# Side-chain replacements in a nanobody against a lipocalin-like protein

Target, a lipocalin-like domain-containing protein from Bacteroidales (possibly a single domain of it): MLSSTACSSDDETEKSEAFDYETTFLAHEWQISALYQRVGSIFIDVKEAPLFCSFTSDAISFSETTEVNHFDEGGKITQTTTEIIPCGHYTYLIKENKIQIDNQIFTITDNNGTLVLQNEDWKLVLVEK

Starting binder, a nanobody (VHH): QVQLQESGGGLVQAGDSLRLSCAASGRTLEGYFMGWFRQAPGKEREFVAASSRKDTYADSVKGRFTISRNNAKNTVYLQMNSLKPEDTAVYYCVAIQKVSVRGGVFKKLPEYWGQGTQVTVSS

In silico complex, binder last:
């Protein structure tokens, strides 16, 4: 956007060159530190379990983890394991500061390595895992 | 599956206090984030207070309103002190069902709304 009405100063080139979100997404595994759902006029953080996402060149995958206890005959916990539960696998498309995931479009904001994906209904906060 | 019924509204004078109640049936409140919204005539429903991971409040009510729960009565409350004419609205209770494993990351948690209770604050 900051169309080059002039080649004056301010960094339209720098802004364009700063948008390489696909490389950033592919370089890391991500923890979703907050998952906001819009409820009425505000976002409420509805994350209840550890939540993660990862990217390939053509898909984004989401997963949660949960703890599973194992018991002996006396009802005593003998082992606790962590299960990984898939909770979404979608195609995506990135253009400038937007990412389309399936049928939703989010605006990407980069806050020093923390990425925020936000649209009218959702806000996701991604932190490098 | 949870059903919510608000009560405790009424006509009061500026400076008065009221306590709203939101009685839940069908399910216990421990499985829900709870909140209060309000709607004045001709306006959109606006956030008032939520009891989620932390209690949060709209700026316009901070210090005057307090959200709380009584698990034995399966009820959520909104204590409203120092009421002002701009607090006049229909107040709605909302419950948002908690789940530990989601069917999809963009699947909204179910929202259940009460029918509302009128609060009118005369100047």
């Amino acid at each position: 956007m900051l169309s080059s009405t002039a080649c004056s100063s301010d960094d339209e080139t720098e802004k364009s060159e700063a948008f390489d979100y696909e490389t950033t997404f592919l370089a890391h595994e991500w923890q979703i530190s907050a998952l906001y759902q819009r409820v009425g006029s505000i976002f409420i953080d509805v994350k209840e379990a550890p939540l993660f996402c990862s990217f390939t060149s053509d898909a984004i995958s989401f997963s949660e983890t949960t703890e599973v206890n194992h018991f002996d005959e006396g009802g005593k916990i003998t082992q606790t394991t962590t299960e990984i539960i898939p909770c979404g696998h979608y195609t995506y498309l990135i253009k400038e500061n937007k990412i389309q995931i399936d049928n939703q479009i989010f605006t990407i904001t980069d806050n020093n390595g923390t990425l925020v994906l936000q649209n009218e209904d959702w806000k996701l906060v991604l932190v490098e895992k | 599956q949870v059903q919510l019924q608000e009560s405790g509204g009424g006509l009061v004078q500026a400076g008065d206090s009221l306590r709203l109640s939101c009685a839940a049936s069908g399910r216990t409140l421990e499985g829900y984030f709870m909140g209060w919204f309000r709607q004045a005539p001709g306006k959109e429903r606006e956030f008032v207070a939520a009891s989620s991971r932390k209690d949060t409040y709209a700026d316009s009510v901070k210090g005057r309103f307090t959200i709380s729960r009584n698990n034995a009565k399966n009820t959520v409350y909104l204590q409203m002190n120092s009421l002002k004419p701009e607090d006049t609205a229909v107040y709605y209770c909302v419950a948002i069902q908690k789940v530990s494993v989601r069917g999809g990351v963009f699947k909204k948690l179910p929202e259940y709304w009460g029918q509302g209770t009128q609060v009118t604050v005369s100047s």

The site had two parts. The binder's CDR1, framework and CDR3 base lay along the target's strands and loops from Gln37 to Glu48, while the CDR3 tip reached a largely aromatic cluster formed by target Phe62, Tyr90, Phe106, Trp122 and Leu124. Residues are numbered sequentially along each chain, not by an antibody scheme.

All structures and effects described here were computed, and none was measured. Each step made one replacement in the parent, the best design up to that point.

## CDR3 across the site

The first step, V105A, replaced a binder valine that lay against target Leu35 and Phe62 and made a backbone hydrogen bond with Cys87. Taken on its own, it appeared to strongly disfavor predicted binding. The alanine gave up those partners for Tyr90, and binder Phe106 shifted from Tyr90 toward Gln104. A methyl group was probably too small to hold the loop tip in place.

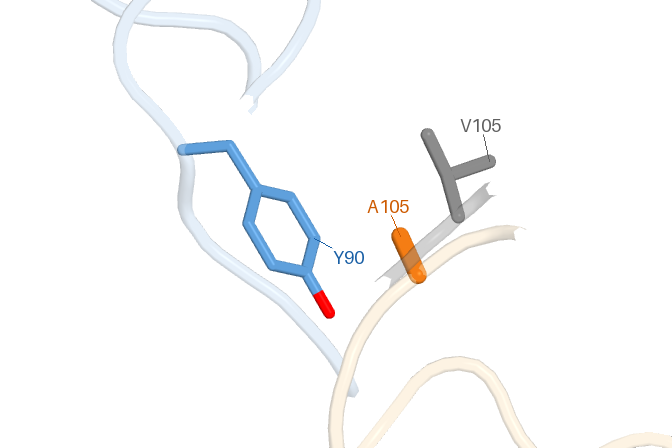
V105A beside target Tyr90, with the old binder laid onto the new pose, the old side chain in gray, the new one in orange and target residues in blue. Dashes in these pictures mark polar contacts in a single prediction; the text follows the consensus of the predictions, so the two can differ.

K98A shortened a binder lysine that rested on target Glu48. As modeled, it greatly impaired binding. The alanine still touched Glu48, but binder Phe47 lost its hydrogen bond to Ser41, and binder Lys108 loosened from Asp121 and Trp122. Removing a positive charge beside an acidic loop may have unsettled the pose.

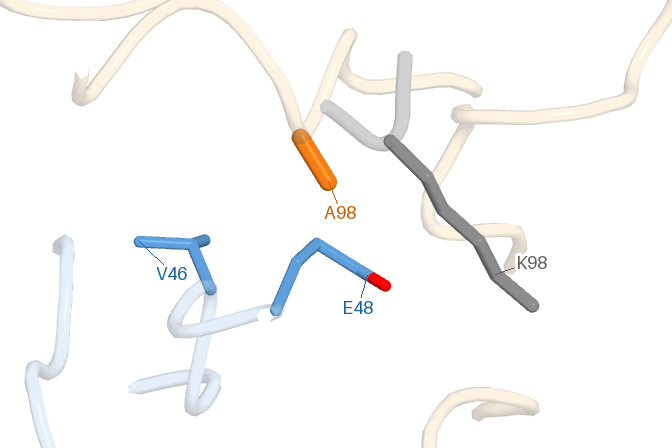
K98A with target Val46 and Glu48.

L109N altered a binder leucine that touched target Val46 and hydrogen-bonded to Gln37 through its backbone. It appeared beneficial to predicted binding, and this design became the parent. Asparagine kept both interactions, while binder Val101, Arg102 and Phe106 picked up target Glu64, Ile85 and Gln104, respectively. The unchanged local contacts did not explain the gain, although a polar side chain may have suited the loop's conformation.

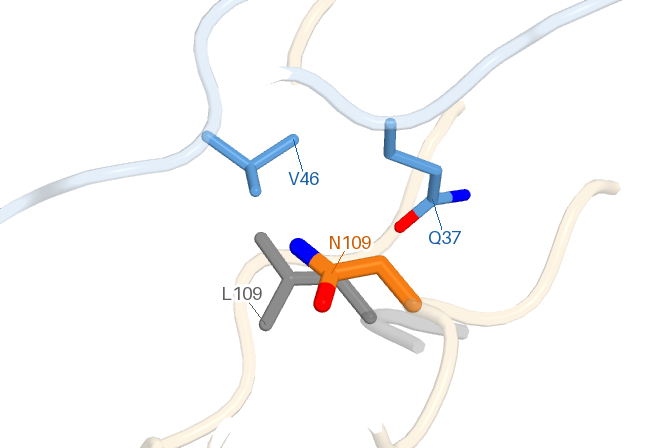
L109N with target Gln37 and Val46.

## CDR1 and the CDR3 tip

F33R replaced the CDR1 ring that lay on target Val46 and Glu48. Recognition of the target was predicted to deteriorate. Arginine stayed on Val46, formed a salt bridge with Glu48 and hydrogen-bonded to the backbone of Asp45 and Lys47, but binder Asn109 lost Val46. The polar bonds apparently did not make up for the flat, nonpolar ring.

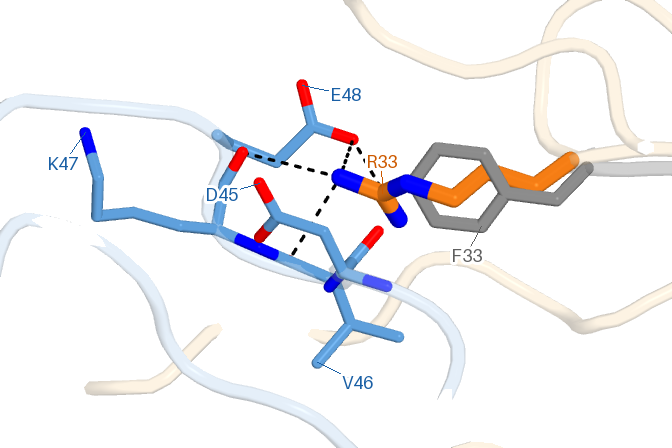
F33R with target Asp45, Val46, Lys47 and Glu48.

F106Y added a hydroxyl to the binder ring seated among target Phe62, Tyr90, Gln104, Phe106, Trp122 and Leu124. With it, the modeled binder appeared to bind much less tightly. The tyrosine left the cluster and only grazed Tyr90, Asp102 and Gln104. Burying a hydroxyl requires both room and a hydrogen-bonding partner, and this pocket probably lacked one or both.

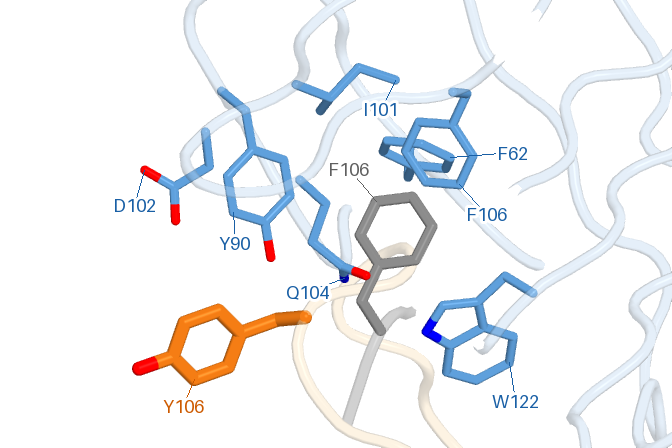
F106Y among target Phe62, Tyr90, Asp102, Gln104, Phe106 and Trp122.

V105I lengthened the binder valine, which in this parent touched target Phe62 and Cys87. Taken on its own, it appeared roughly neutral for predicted binding, and valine was kept. Isoleucine preserved the backbone bond with Cys87 and lay against Leu35 and Phe62. The extra carbon seemed to be accommodated without benefit.

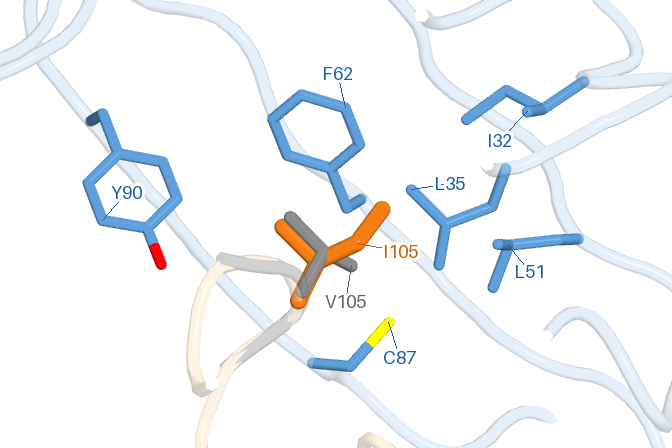
V105I with target Leu35, Leu51, Phe62, Cys87 and Tyr90.

K108P removed a binder lysine that touched target Gln37 and formed a salt bridge with Asp121. In the model it enhanced binding, and the design carrying both L109N and K108P became the parent. Proline settled against Trp122, and binder Arg102 gained contacts with Leu35 and Glu64, including a backbone hydrogen bond to the latter. Proline rings pack well on tryptophan and restrict the backbone, which together may have outweighed the lost salt bridge.

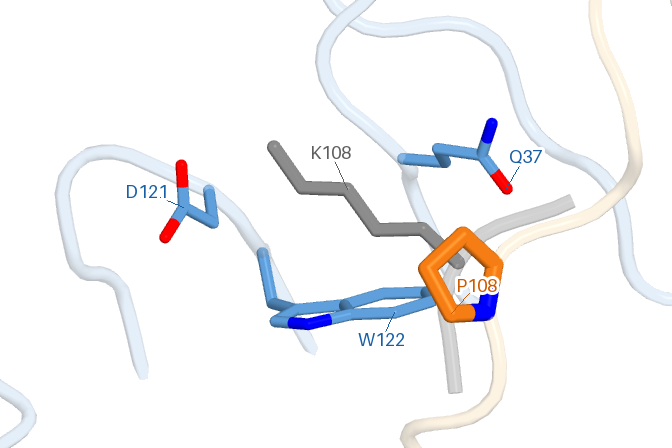
K108P with target Gln37, Asp121 and Trp122.

V105I was then made in the new parent, where the valine touched target Phe62 and Tyr90 and retained its bond with Cys87. Here it appeared detrimental to predicted binding. Isoleucine kept Phe62 and the backbone bond but exchanged Tyr90 for Leu35 and Leu51. A loop stiffened by proline may have been less able to absorb the added bulk, so a neutral result in one parent did not transfer to another.

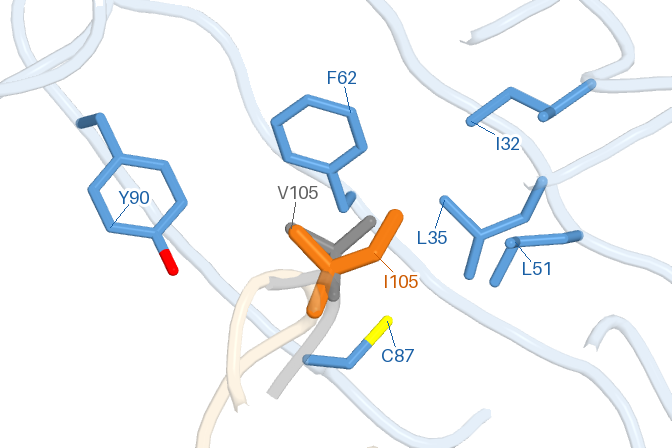
V105I in the Pro108 parent, with target Leu35, Leu51, Phe62, Cys87 and Tyr90.

## The target segment from Gln37 to Glu48

F33L changed the CDR1 phenylalanine, now resting on target Val46 alone, to an aliphatic residue. Recognition was predicted to deteriorate sharply. Leucine still reached Val46 and binder Lys98 gained a salt bridge with Glu48, but binder Arg102 came away from Leu35 and Glu64. Hydrophobicity alone seemed insufficient, perhaps because the ring also supported CDR3.

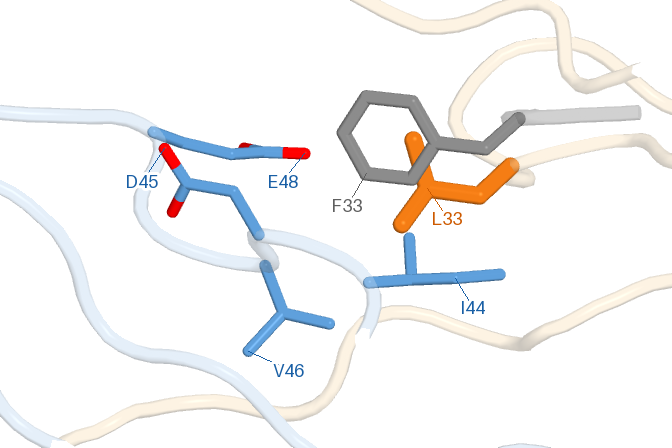
F33L with target Ile44, Asp45, Val46 and Glu48.

I96D put an acid at the base of CDR3, where the binder's isoleucine lay against target Val39. With it, the binder was predicted to bind far less tightly. The variant could not be placed reliably on the target, so no new contacts could be assigned. A carboxylate would likely be costly to bury in the nonpolar patch that binder Phe37 and Trp113 helped form around Val39.

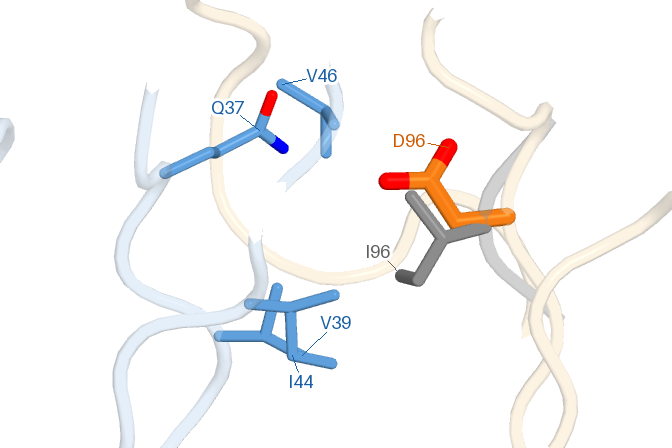
I96D laid onto the earlier design's pose, with target Gln37, Val39, Ile44 and Val46.

N109I replaced the binder asparagine that touched target Val46 and made a backbone bond to Gln37. Taken on its own, it appeared to strongly disfavor computed binding. Isoleucine kept both interactions and also leaned on Gln37, while binder Arg102 traded its packing and backbone bond for a salt bridge with Glu64. Asparagine had now outperformed both leucine and isoleucine, suggesting that loop shape mattered more here than hydrophobic contact.

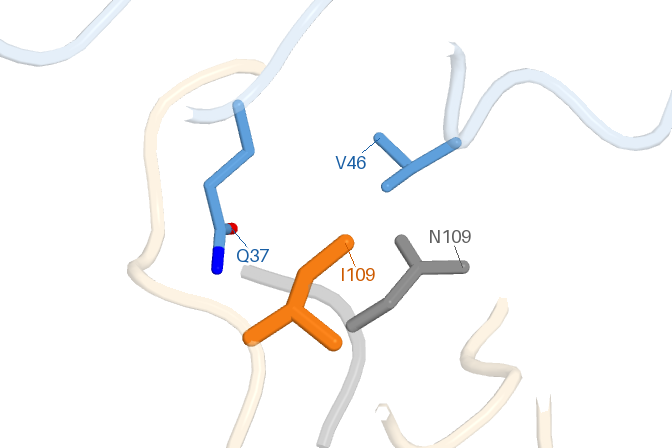
N109I with target Gln37 and Val46.

F33A removed the binder ring from target Val46 altogether. The modeled effect was a severe impairment of binding. Alanine scarcely reached Ile44 and Asp45, binder Lys98 moved onto Val46, and binder Arg53 lost its hydrogen bond to the Lys47 backbone. Neighboring residues apparently could not compensate for the vacated space.

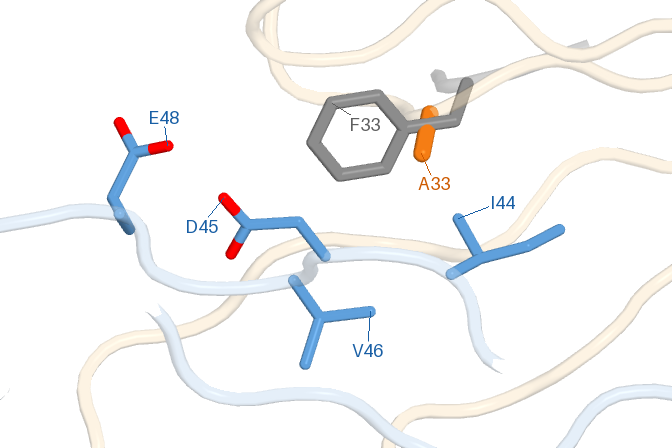
F33A with target Ile44, Asp45, Val46 and Glu48.

F33K placed a flexible, charged chain at the same position over target Val46. It appeared highly detrimental to predicted binding. Lysine touched Val46, bonded to the Asp45 backbone and paired with Glu48, yet binder Arg53 and Arg102 lost hydrogen bonds. Arginine had cost less, though in an earlier parent, possibly because its planar end better resembled a ring.

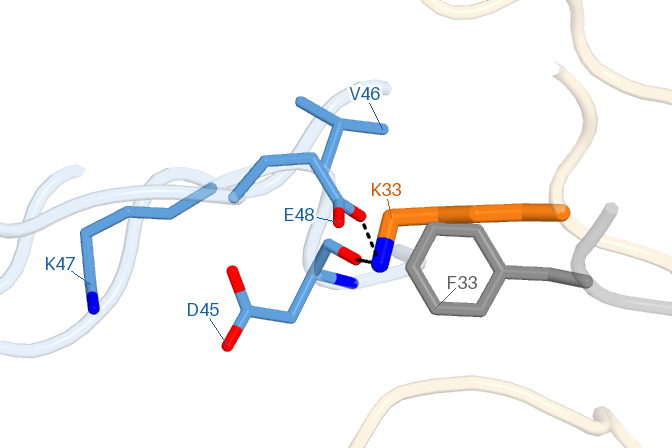
F33K with target Asp45, Val46, Lys47 and Glu48.

## CDR3 around the aromatic cluster

F106W enlarged the binder ring held by target Phe62, Tyr90, Phe106, Trp122 and Leu124. Recognition was expected to deteriorate greatly. Tryptophan stayed in the cluster and reached Ile101 and Gln104, but it lost Tyr90, and binder Arg102 lost its contact with Leu35 and its bond to Glu64. Together with the tyrosine result, this suggested a pocket closely matched to phenylalanine.

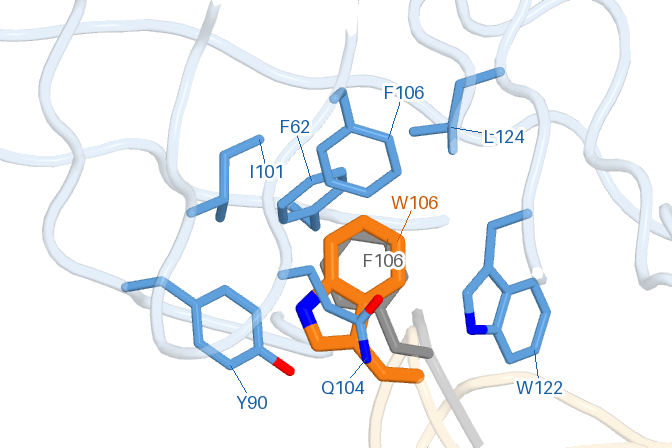
F106W among target Phe62, Tyr90, Ile101, Gln104, Phe106, Trp122 and Leu124.

V105F introduced a ring where the binder's valine touched target Phe62 and Tyr90 and bonded with the Cys87 backbone. With it, the modeled binder appeared to bind much less tightly. The ring additionally reached Leu35 and Leu51, but the Cys87 bond gave way to one with Tyr90, and binder Arg102 and Gly103 lost their backbone bonds to Glu64. The bulk probably pushed the loop out of register with the target strands.

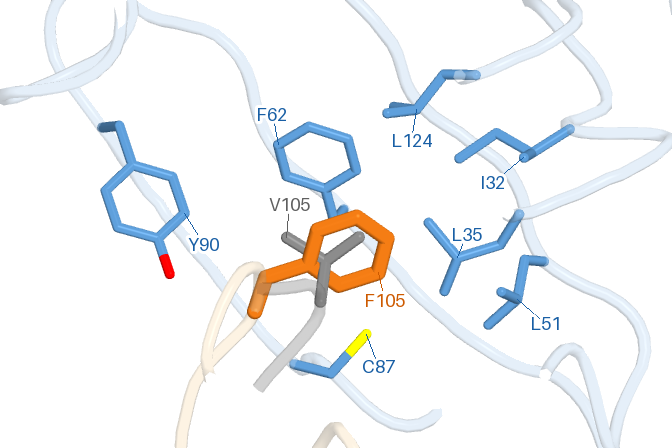
V105F with target Leu35, Leu51, Phe62, Cys87 and Tyr90.

G104D added a side chain to a binder glycine that only brushed target Cys87. Taken on its own, it appeared about neutral for predicted binding and was not carried forward. Aspartate hydrogen-bonded to Tyr90, while binder Val105 lost contact with that residue. The two changes may have offset each other.

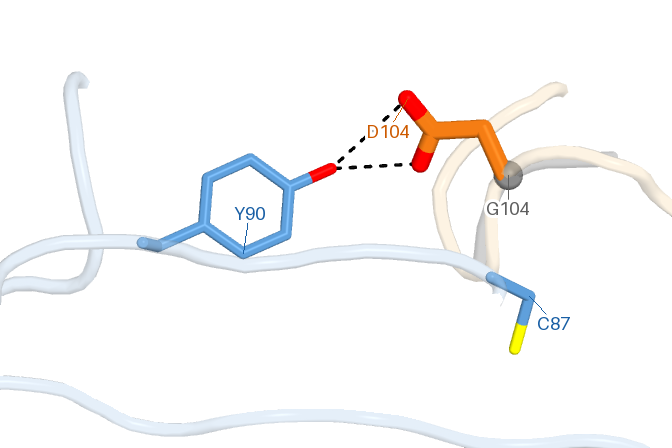
G104D with target Cys87 and Tyr90.

V101P replaced a binder valine in marginal contact with target Glu64 and Thr66. As modeled, it impaired binding. Proline lay against Cys87, but binder Phe33 slid from Val46 to Ile44, and binder Arg53 lost its bonds to Asp45 and Lys47. Unlike the proline at position 108, this one may have fixed the loop in a shape that fitted poorly.

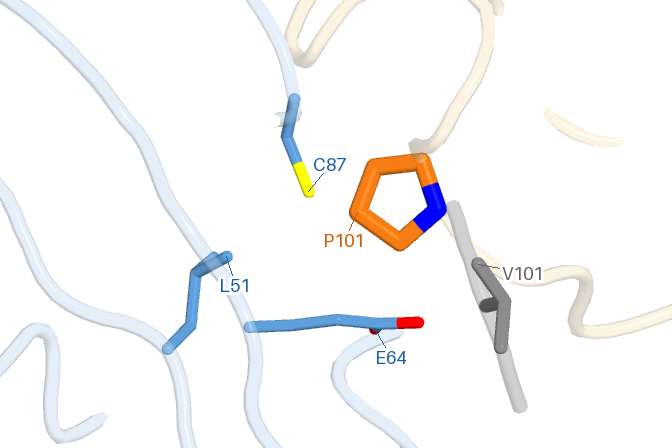
V101P with target Leu51, Glu64 and Cys87, the old binder laid onto the new pose.

P108G removed the binder proline that rested on target Trp122. It appeared detrimental to predicted binding. Glycine made only faint contact with Gln37 and Trp122, and binder Arg102 lost the contacts it had gained with K108P. This supported a role for proline's packing or rigidity, without separating the two.

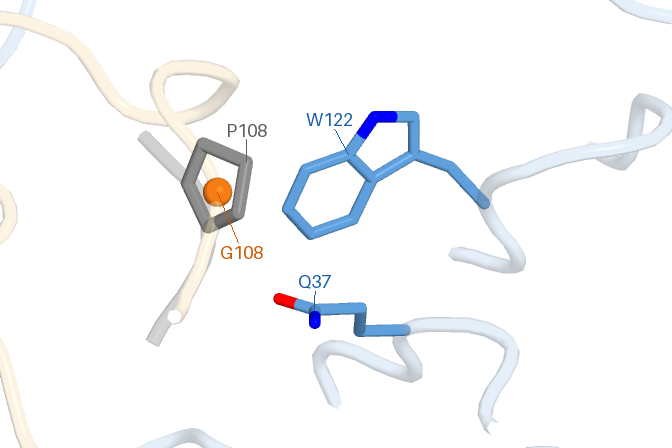
P108G with target Gln37 and Trp122.

## What the predictions favor at this site

The best design carried L109N and K108P. It was predicted to bind far better than the starting nanobody, and its interface was modeled with confidence.

Best design: QVQLQESGGGLVQAGDSLRLSCAASGRTLEGYFMGWFRQAPGKEREFVAASSRKDTYADSVKGRFTISRNNAKNTVYLQMNSLKPEDTAVYYCVAIQKVSVRGGVFKPNPEYWGQGTQVTVSS

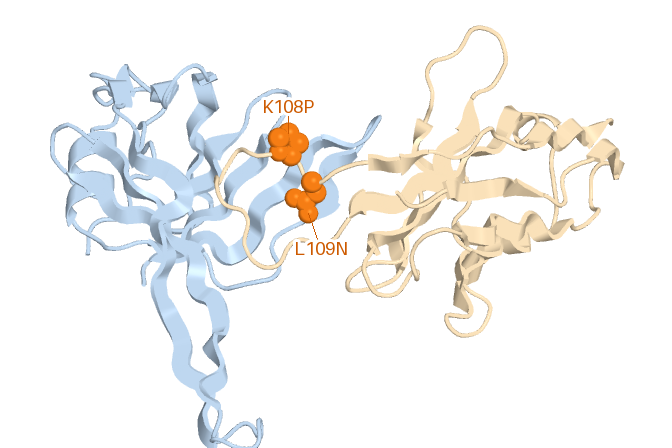
The whole final complex, with the target in pale blue, the binder in pale orange and the side chains that differ from the start as orange spheres.

At the aromatic cluster, the predictions favored phenylalanine at binder position 106, with neither a hydroxyl nor a larger ring. Beside it, position 105 needed a side chain of about valine's size, with its backbone paired to target Cys87. Proline at 108, against target Trp122, and asparagine at 109 were the preferred residues further along the loop. Position 104 tolerated aspartate, whereas proline at 101 was disfavored.

Along the other half of the site, the predictions favored phenylalanine at binder position 33 over target Val46, lysine at 98 near Glu48, and nonpolar isoleucine at 96 against Val39. Binder Phe37, Phe47, Arg53, Glu111 and Trp113 also contacted this segment but were never varied. The changes to avoid were a charge at 96, small, aliphatic or basic residues at 33, and large aliphatic residues at 109. A new salt bridge or extra packing was a poor guide to predicted affinity when it came at the expense of the CDR3 backbone bonds to target Glu64 and Cys87.